Side chain swaps in a minibinder against Brother of CDO

The starting design was a helical minibinder of 76 residues, modelled with three helices lying against the strands and loops of an Ig-like C2-type domain from human Brother of CDO. All structures and effects on binding described here came from computational prediction, and none was measured in a laboratory.

Target sequence: PQVTVQPASTVQKPGGTVILGCVVEPPRMNVTWRLNGKELNGSDDALGVLITHGTLVITALNNHTVGRYQCVARMPAGAVASVPATVT

Starting binder sequence: SSFEKAMEQFKRLFRLFPAEHRDMVKVFKKRYRKKSKKELRMLLRILEFLDNNFLHKDPGLRKEAKETIEEIKKML

Co-folded model of the target and the binder:
Amino acid sequence: PQVTVQPASTVQKPGGTVILGCVVEPPRMNVTWRLNGKELNGSDDALGVLITHGTLVITALNNHTVGRYQCVARMPAGAVASVPATVT
Amino acid sequence: SSFEKAMEQFKRLFRLFPAEHRDMVKVFKKRYRKKSKKELRMLLRILEFLDNNFLHKDPGLRKEAKETIEEIKKML
């Protein structure tokens, strides 16, 4: 698989909203998200992160949600990670 | 702006994965009631974007989104 649209690095004030998206080929690939190398397990209301398939929304940026984000497309032969998007 | 860039990615994503806008409406509908006003403004922008660009072909989902939009507006 390949990532055809990379998430974009973002600078945002604390409490500000950040939206990251990625597009992978082929479509309907299993896509997950990592923060600082750690896989996120779907949307997390306590953290303030909403995840759908190819979109991650940080509703109010804080010390727990700054960092390096990657979307990861998986296939049986391996996985392809996007270029990291830095959120500060 | 970063929001405008994200909306362009949403257009591409939603064209490839129509279920994404259904998933977003469902996720937002279940979660908006306990969100801060700043979070509500962002959810509103996203829901209005979906309503304006993608939901016209799904009247049931569009009705759910419009109802959620109106409820969020009352909270602001």

On the binder's first helix, Ala6 and Phe10 rested against target Ile19. On the second, Glu20 hydrogen bonded to the target loop around Thr52, Met24 covered target Thr52 and Thr55, and Val27 and Phe28 met target Leu50. Binder Arg31 and Lys35 formed salt bridges with target Asp45. From the third helix, Glu39 hydrogen bonded to target Thr59, and Met42 lay on target Thr17. Each trial altered the best design so far, the incumbent, and was judged against it.

Trial 1 combined F17N, in a binder loop, with R31H, on the second helix, and predicted binding was improved. Phe17 had leaned on target Pro27, whereas Asn17 found no lasting partner. His31 stayed against target Ser43, Asp45 and Leu50, trading the arginine's salt bridge to Asp45 for a hydrogen bond. Binder Lys34 gained its own salt bridge to Asp45, perhaps compensating, and binder Glu39 reached target Ala60. Neither swap could be credited alone, and both entered the new incumbent.

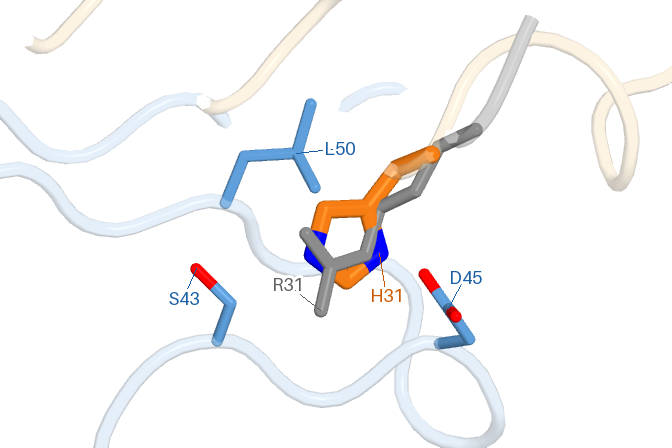
R31H is shown with the old side chain in gray, the new one in orange, and target Ser43, Asp45 and Leu50 in blue. The close-ups each come from a single predicted structure, whose polar contacts are dashed; the text goes by what most predictions agree on, which may be fewer bonds.

Trial 2 made the swap L13F on the first helix, and predicted affinity was much lower. Leu13 had nestled against target Thr55, but with phenylalanine the binder could not be placed reliably. A rigid aromatic ring may have been too bulky for that spot on the strand. Leucine stayed.

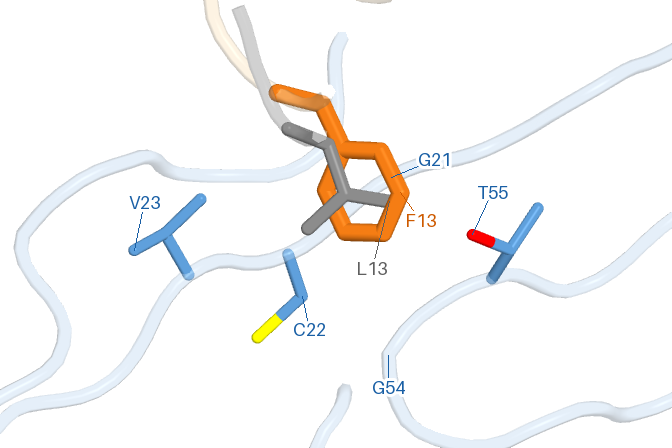
L13F is shown near target Gly21, Val23 and Thr55.

Trial 3 tried L13I, which left predicted binding essentially unchanged. Isoleucine lay against target Gly21 instead of Thr55, and binder Lys38 lost touch with target Gly15. The site apparently accepted a differently branched hydrophobic side chain of the same size. With no clear gain, the incumbent stood.

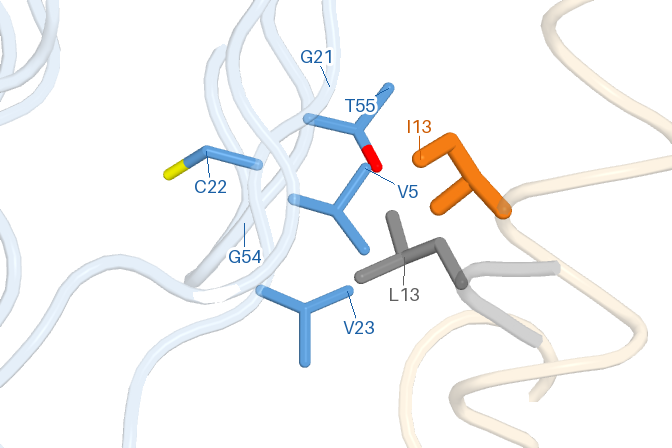
L13I appears beside target Val5, Gly21, Val23 and Thr55.

In trial 4, Q9R on the first helix was expected to hurt binding badly. In the incumbent, Gln9 only grazed target Gln6, Ala8 and the stretch from Ile19 to Gly21. The arginine variant had no dependable binding position, possibly because a longer, charged side chain was hard to accommodate on this uncharged patch. It was dropped.

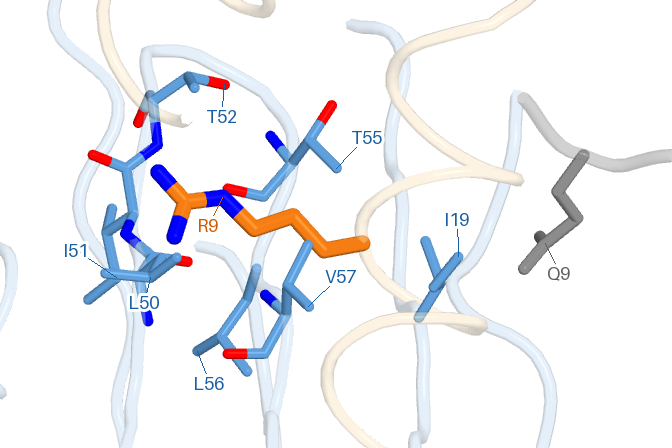
The Q9R variant is laid onto the earlier design's pose, with target Ile19, Leu50, Thr55 and Val57.

Trial 5 paired E20Q on the second helix with K38Y on the third, and predicted binding was greatly reduced. Glu20 had hydrogen bonded to target Thr52, Thr55 and the backbone of Gly54, while Lys38 had rested on target Gly15. The variant's placement was too uncertain to assign new contacts. A carboxylate accepts hydrogen bonds at both oxygens, so replacing one with an amide's donor group could have upset that network, although the tyrosine might also have contributed. Neither swap was kept.

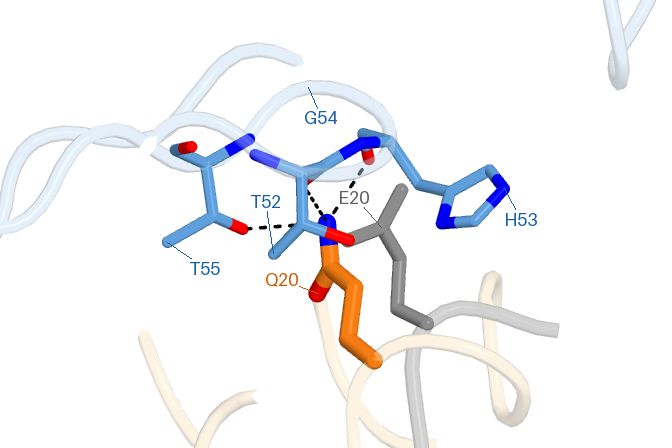
E20Q faces target Thr52, His53, Gly54 and Thr55.

Trial 6 joined E20Q to K35Q, in the loop after the second helix. Predicted affinity was again far lower, and no convincing arrangement of the complex emerged. Besides altering Glu20, this pair removed the charge that Lys35 had offered to target Asp45. Two setbacks sharing E20Q cast suspicion on that swap, but it was never tested alone. The incumbent remained.

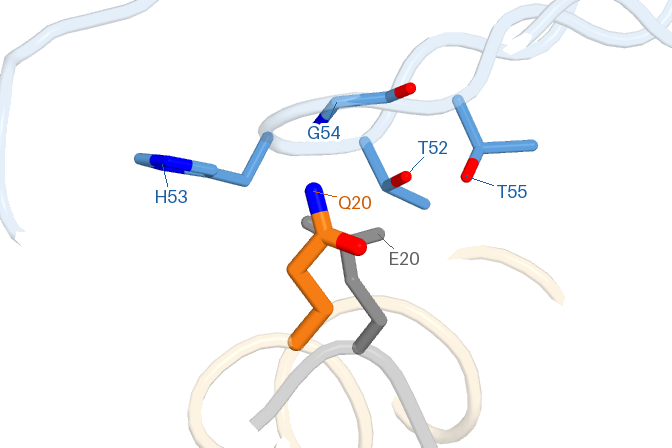
E20Q is drawn with the target segment from Thr52 to Thr55.

Trial 7 brought together Q9I on the first helix and M24L on the second, a combination expected to hurt severely. Gln9 had touched the target only lightly, but Met24 had spread across target Thr52, Thr55 and Val57. The variant could not be positioned with confidence and was set aside. Branched leucine may have followed that surface less well than flexible methionine, though its effect could not be separated from that of Ile9.

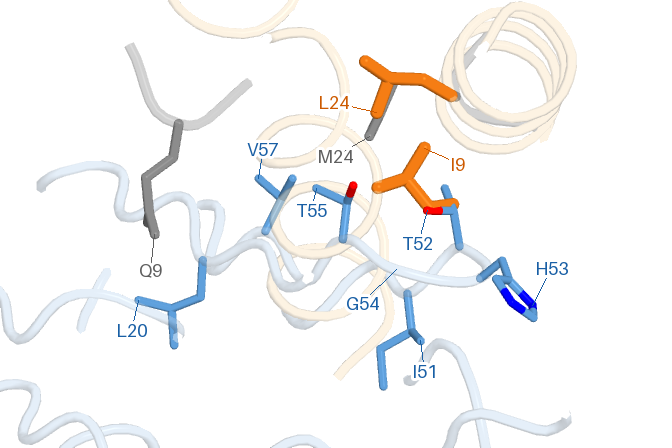
Q9I and M24L are overlaid on the earlier design's pose, near target Leu20, Thr52, Thr55 and Val57.

With E39Q on the third helix, trial 8 gave lower predicted affinity. Glu39 had hydrogen bonded to target Thr59 and fitted against both Thr59 and Ala60, whereas Gln39 merely brushed Thr59. Binder Lys38 also left target Gly15. Since glutamate and glutamine are nearly the same size, the result suggested that the carboxylate itself mattered. Glutamate was retained.

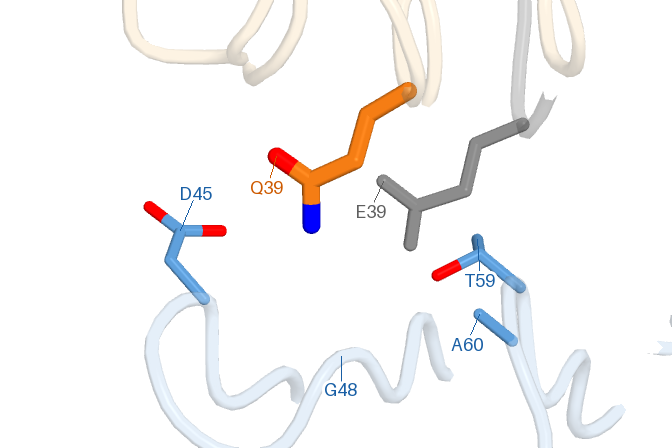
E39Q is shown with target Asp45, Gly48, Thr59 and Ala60.

Trial 9 introduced V27F on the second helix along with E39W, and predicted binding was reduced. Val27 had sat against target Leu50 and Thr52, and Glu39 had held target Thr59. Where the new rings would lie was uncertain, as was the placement of the whole binder. Crowding and loss of the carboxylate were both plausible causes, and the pair was discarded.

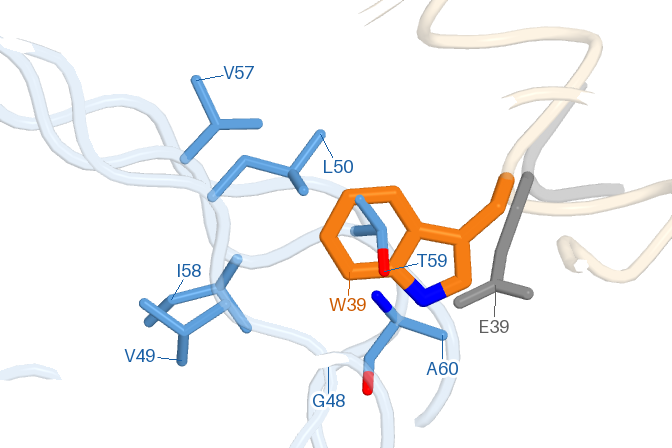
E39W is superimposed on the earlier design's pose, beside target Leu50, Val57, Thr59 and Ala60.

In trial 10, F3W on the first helix accompanied E39K, and predicted affinity was sharply lower. Phe3 had made no consistent contact with the target, while lysine could not accept a hydrogen bond from target Thr59 as Glu39 could. That reading agreed with trial 8, but the variant yielded no trustworthy complex, and the tryptophan might have shared the blame. The incumbent held.

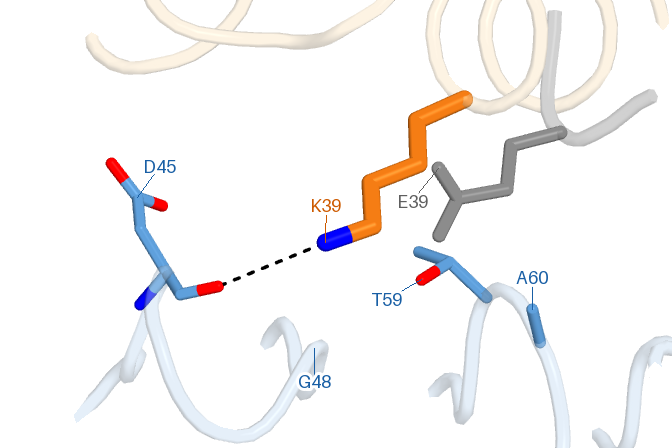
E39K appears with target Asp45, Gly48, Thr59 and Ala60.

Trial 11 reversed two charges, with R12E on the first helix and K35E. Predicted binding was strongly reduced. Arg12 had only skimmed target Val5, whereas Lys35 had paired with target Asp45. No new contacts could be read reliably, but repulsion between Glu35 and that aspartate was a reasonable inference, without ruling out a cost from Glu12. Both swaps were left behind.

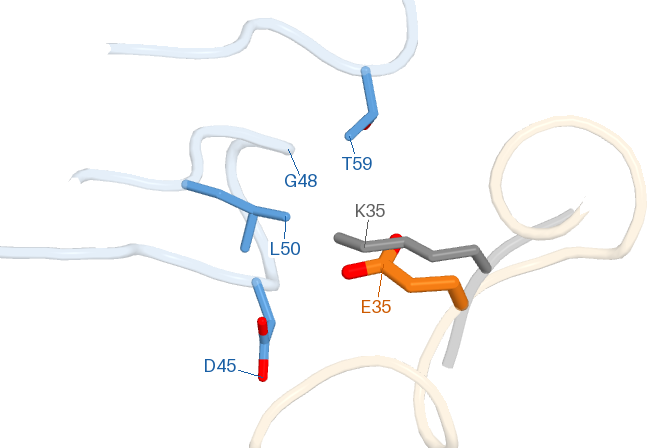
K35E is drawn near target Asp45, Gly48, Leu50 and Thr59.

Trial 12 combined M7I on the first helix with F54L on the third, and predicted affinity stayed about the same. Neither position engaged the target steadily, before or after. Binder Met24 lost its contact with target Val57, and binder Lys38 its contact with target Gly15, at little apparent cost. These hydrophobic replacements seemed tolerable, but they were not carried forward.

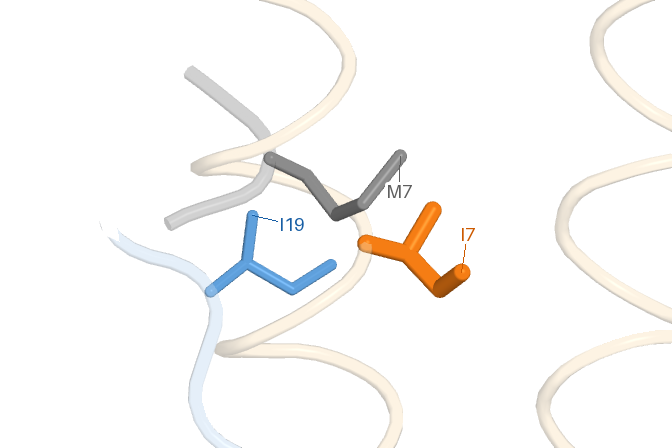
M7I is shown with target Ile19.

Trial 13 placed F3W and A6Y on the first helix, and together they were expected to hurt a great deal. Phe3 had lacked a steady partner, but the methyl group of Ala6 had sat directly on target Ile19. The variant had no well-defined seat on the target. Tyrosine may have wedged the helix away, although F3W had also been part of an earlier large loss. The pair was rejected.

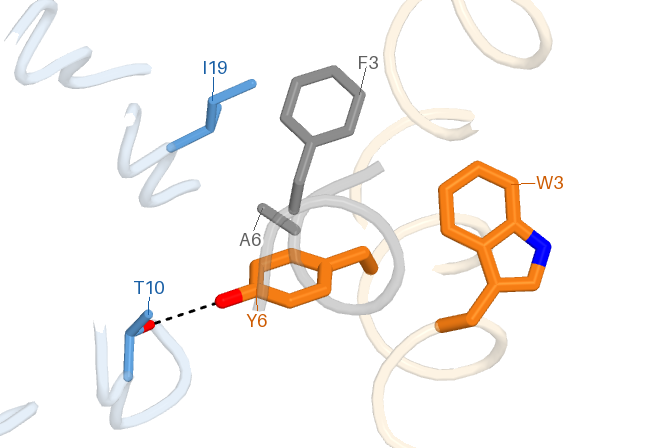
A6Y and F3W appear alongside target Thr10 and Ile19.

Trial 14 made the swap I46M on the third helix, and predicted affinity was much higher. Both isoleucine and methionine made only glancing contact with target Ile19, so the local contacts did not explain the gain. Elsewhere, binder Lys5 and Gln9 gained hydrogen bonds to the backbones of target Val11 and Ile19, respectively. Binder Ala6 moved from target Ile19 to Thr17, and binder Lys38 parted from target Gly15. Flexible methionine may have let the first helix settle differently. This variant became the incumbent.

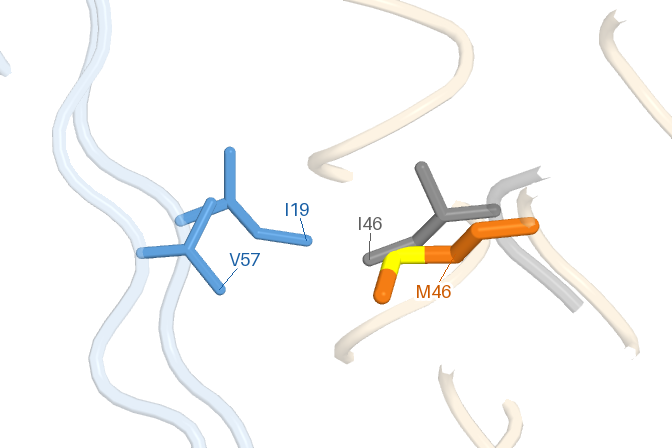
I46M is shown beside target Ile19 and Val57.

Trial 15 coupled A6L with K34I, in the loop after the second helix, and predicted binding was heavily reduced. Ala6 had rested on target Thr17, and Lys34 had formed a salt bridge with target Asp45. The altered binder could not be located with any assurance. Leucine may have overfilled a tight spot, and isoleucine could not supply the charge, so either could have been responsible. Neither was adopted.

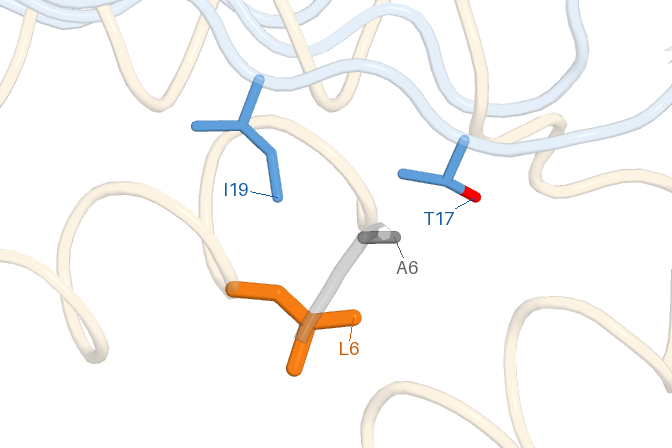
A6L is laid onto the earlier design's pose, next to target Thr17 and Ile19.

For L13R, in trial 16, predicted affinity was far lower. Leucine had lain against target Thr55, and the arginine variant gave no credible binding geometry. Taken with phenylalanine and isoleucine, this suggested a site suited to a medium-sized aliphatic group, with little tolerance for extra bulk or charge. The incumbent kept its leucine.

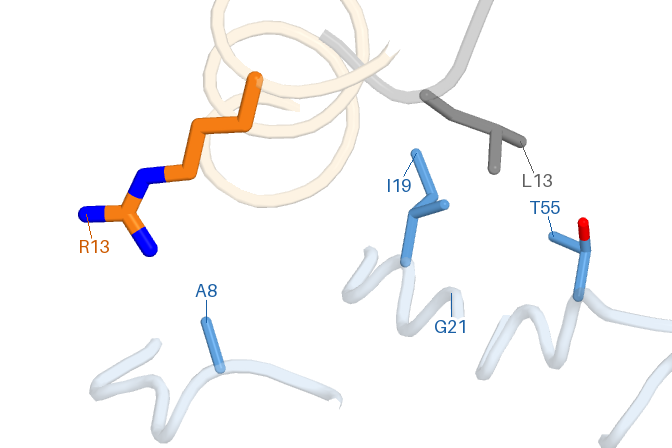
L13R is overlaid on the earlier design's pose, among target Ala8, Ile19, Gly21 and Thr55.

Trial 17 tested Q9F with E39F, a pair expected to hurt binding greatly. By then Gln9 hydrogen bonded to target Thr10 and the backbone of Ile19, while Glu39 still bonded to target Thr59. Phenylalanine side chains could make none of those bonds, which may explain why the binder's position became uncertain. The two effects could not be separated, and the incumbent was unchanged.

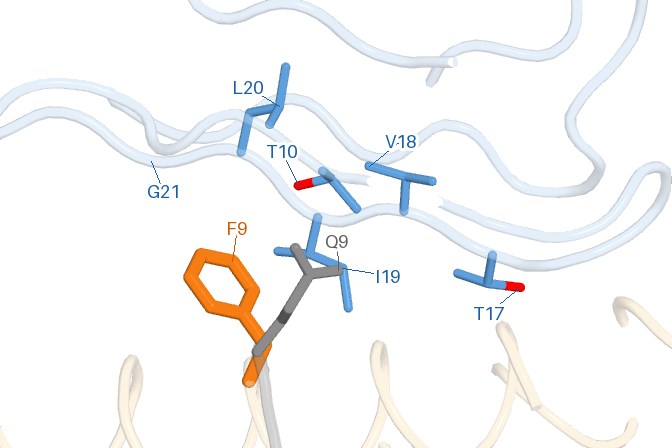
Q9F is superimposed on the earlier design's pose, with target Thr10 and the stretch from Thr17 to Gly21.

Trial 18 paired F3D on the first helix with F28I on the second, and predicted binding was improved. Where Phe3 had lacked a stable contact, Asp3 hydrogen bonded to target Gln12 and the backbone of Thr17. Ile28 touched target Leu50 more lightly than Phe28 had. Binder Leu13, Phe14 and Met46 settled against target Gly21, Thr55 and Ile19, respectively, while the hydrogen bonds from binder Lys5 and Gln9 disappeared. A small acceptor plausibly suited the polar groups near position 3, but neither swap was isolated. Both were kept.

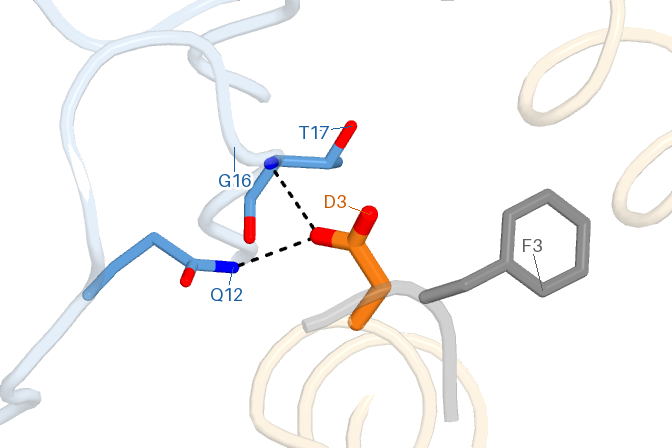
F3D is shown with target Gln12, Gly16 and Thr17.

That design was the best overall. It carried F3D, F17N, F28I, R31H and I46M, its interface was modelled with confidence, and its predicted affinity was far higher than that of the start.

Final binder sequence: SSDEKAMEQFKRLFRLNPAEHRDMVKVIKKHYRKKSKKELRMLLRMLEFLDNNFLHKDPGLRKEAKETIEEIKKML

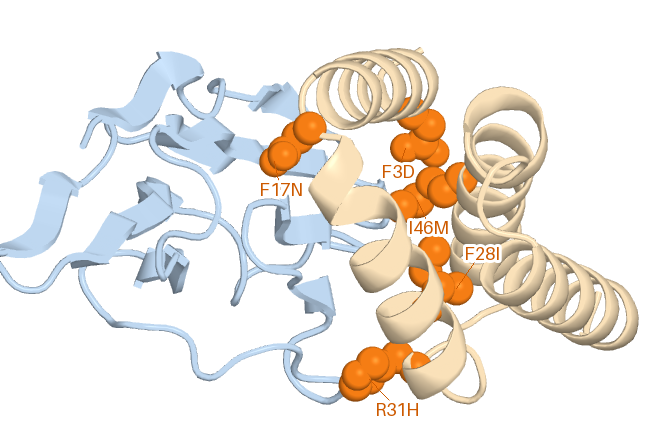
The whole final complex shows the target in pale blue, the binder in pale orange, and the side chains that differ from the start as orange spheres.

The predictions favored a closely fitted hydrophobic center over target Thr17, Ile19, Gly21, Leu50 and Thr55. Binder Ala6, Phe10, Leu13, Phe14, Met24, Val27, Met42 and Met46 supplied it. Single swaps supported methionine over isoleucine at position 46, and leucine or isoleucine at 13. Paired swaps hinted at small side chains at 6 and 27 and a flexible one at 24.

Around that center, they favored matched polar partners: binder Glu39 for target Thr59, binder Glu20 for target Thr52, Gly54 and Thr55, and binder Asp3 for target Gln12 and Thr17. Target Asp45 was served by binder His31, Lys34 and Lys35. Of these, only Glu39 was tested on its own.

What the predictions disfavored most clearly was arginine at binder position 9 or 13, phenylalanine at 13, and loss of the carboxylate at 39. With less certainty, they also argued against enlarging Ala6, neutralizing Glu20, or removing the positive charges that faced the target's Asp45.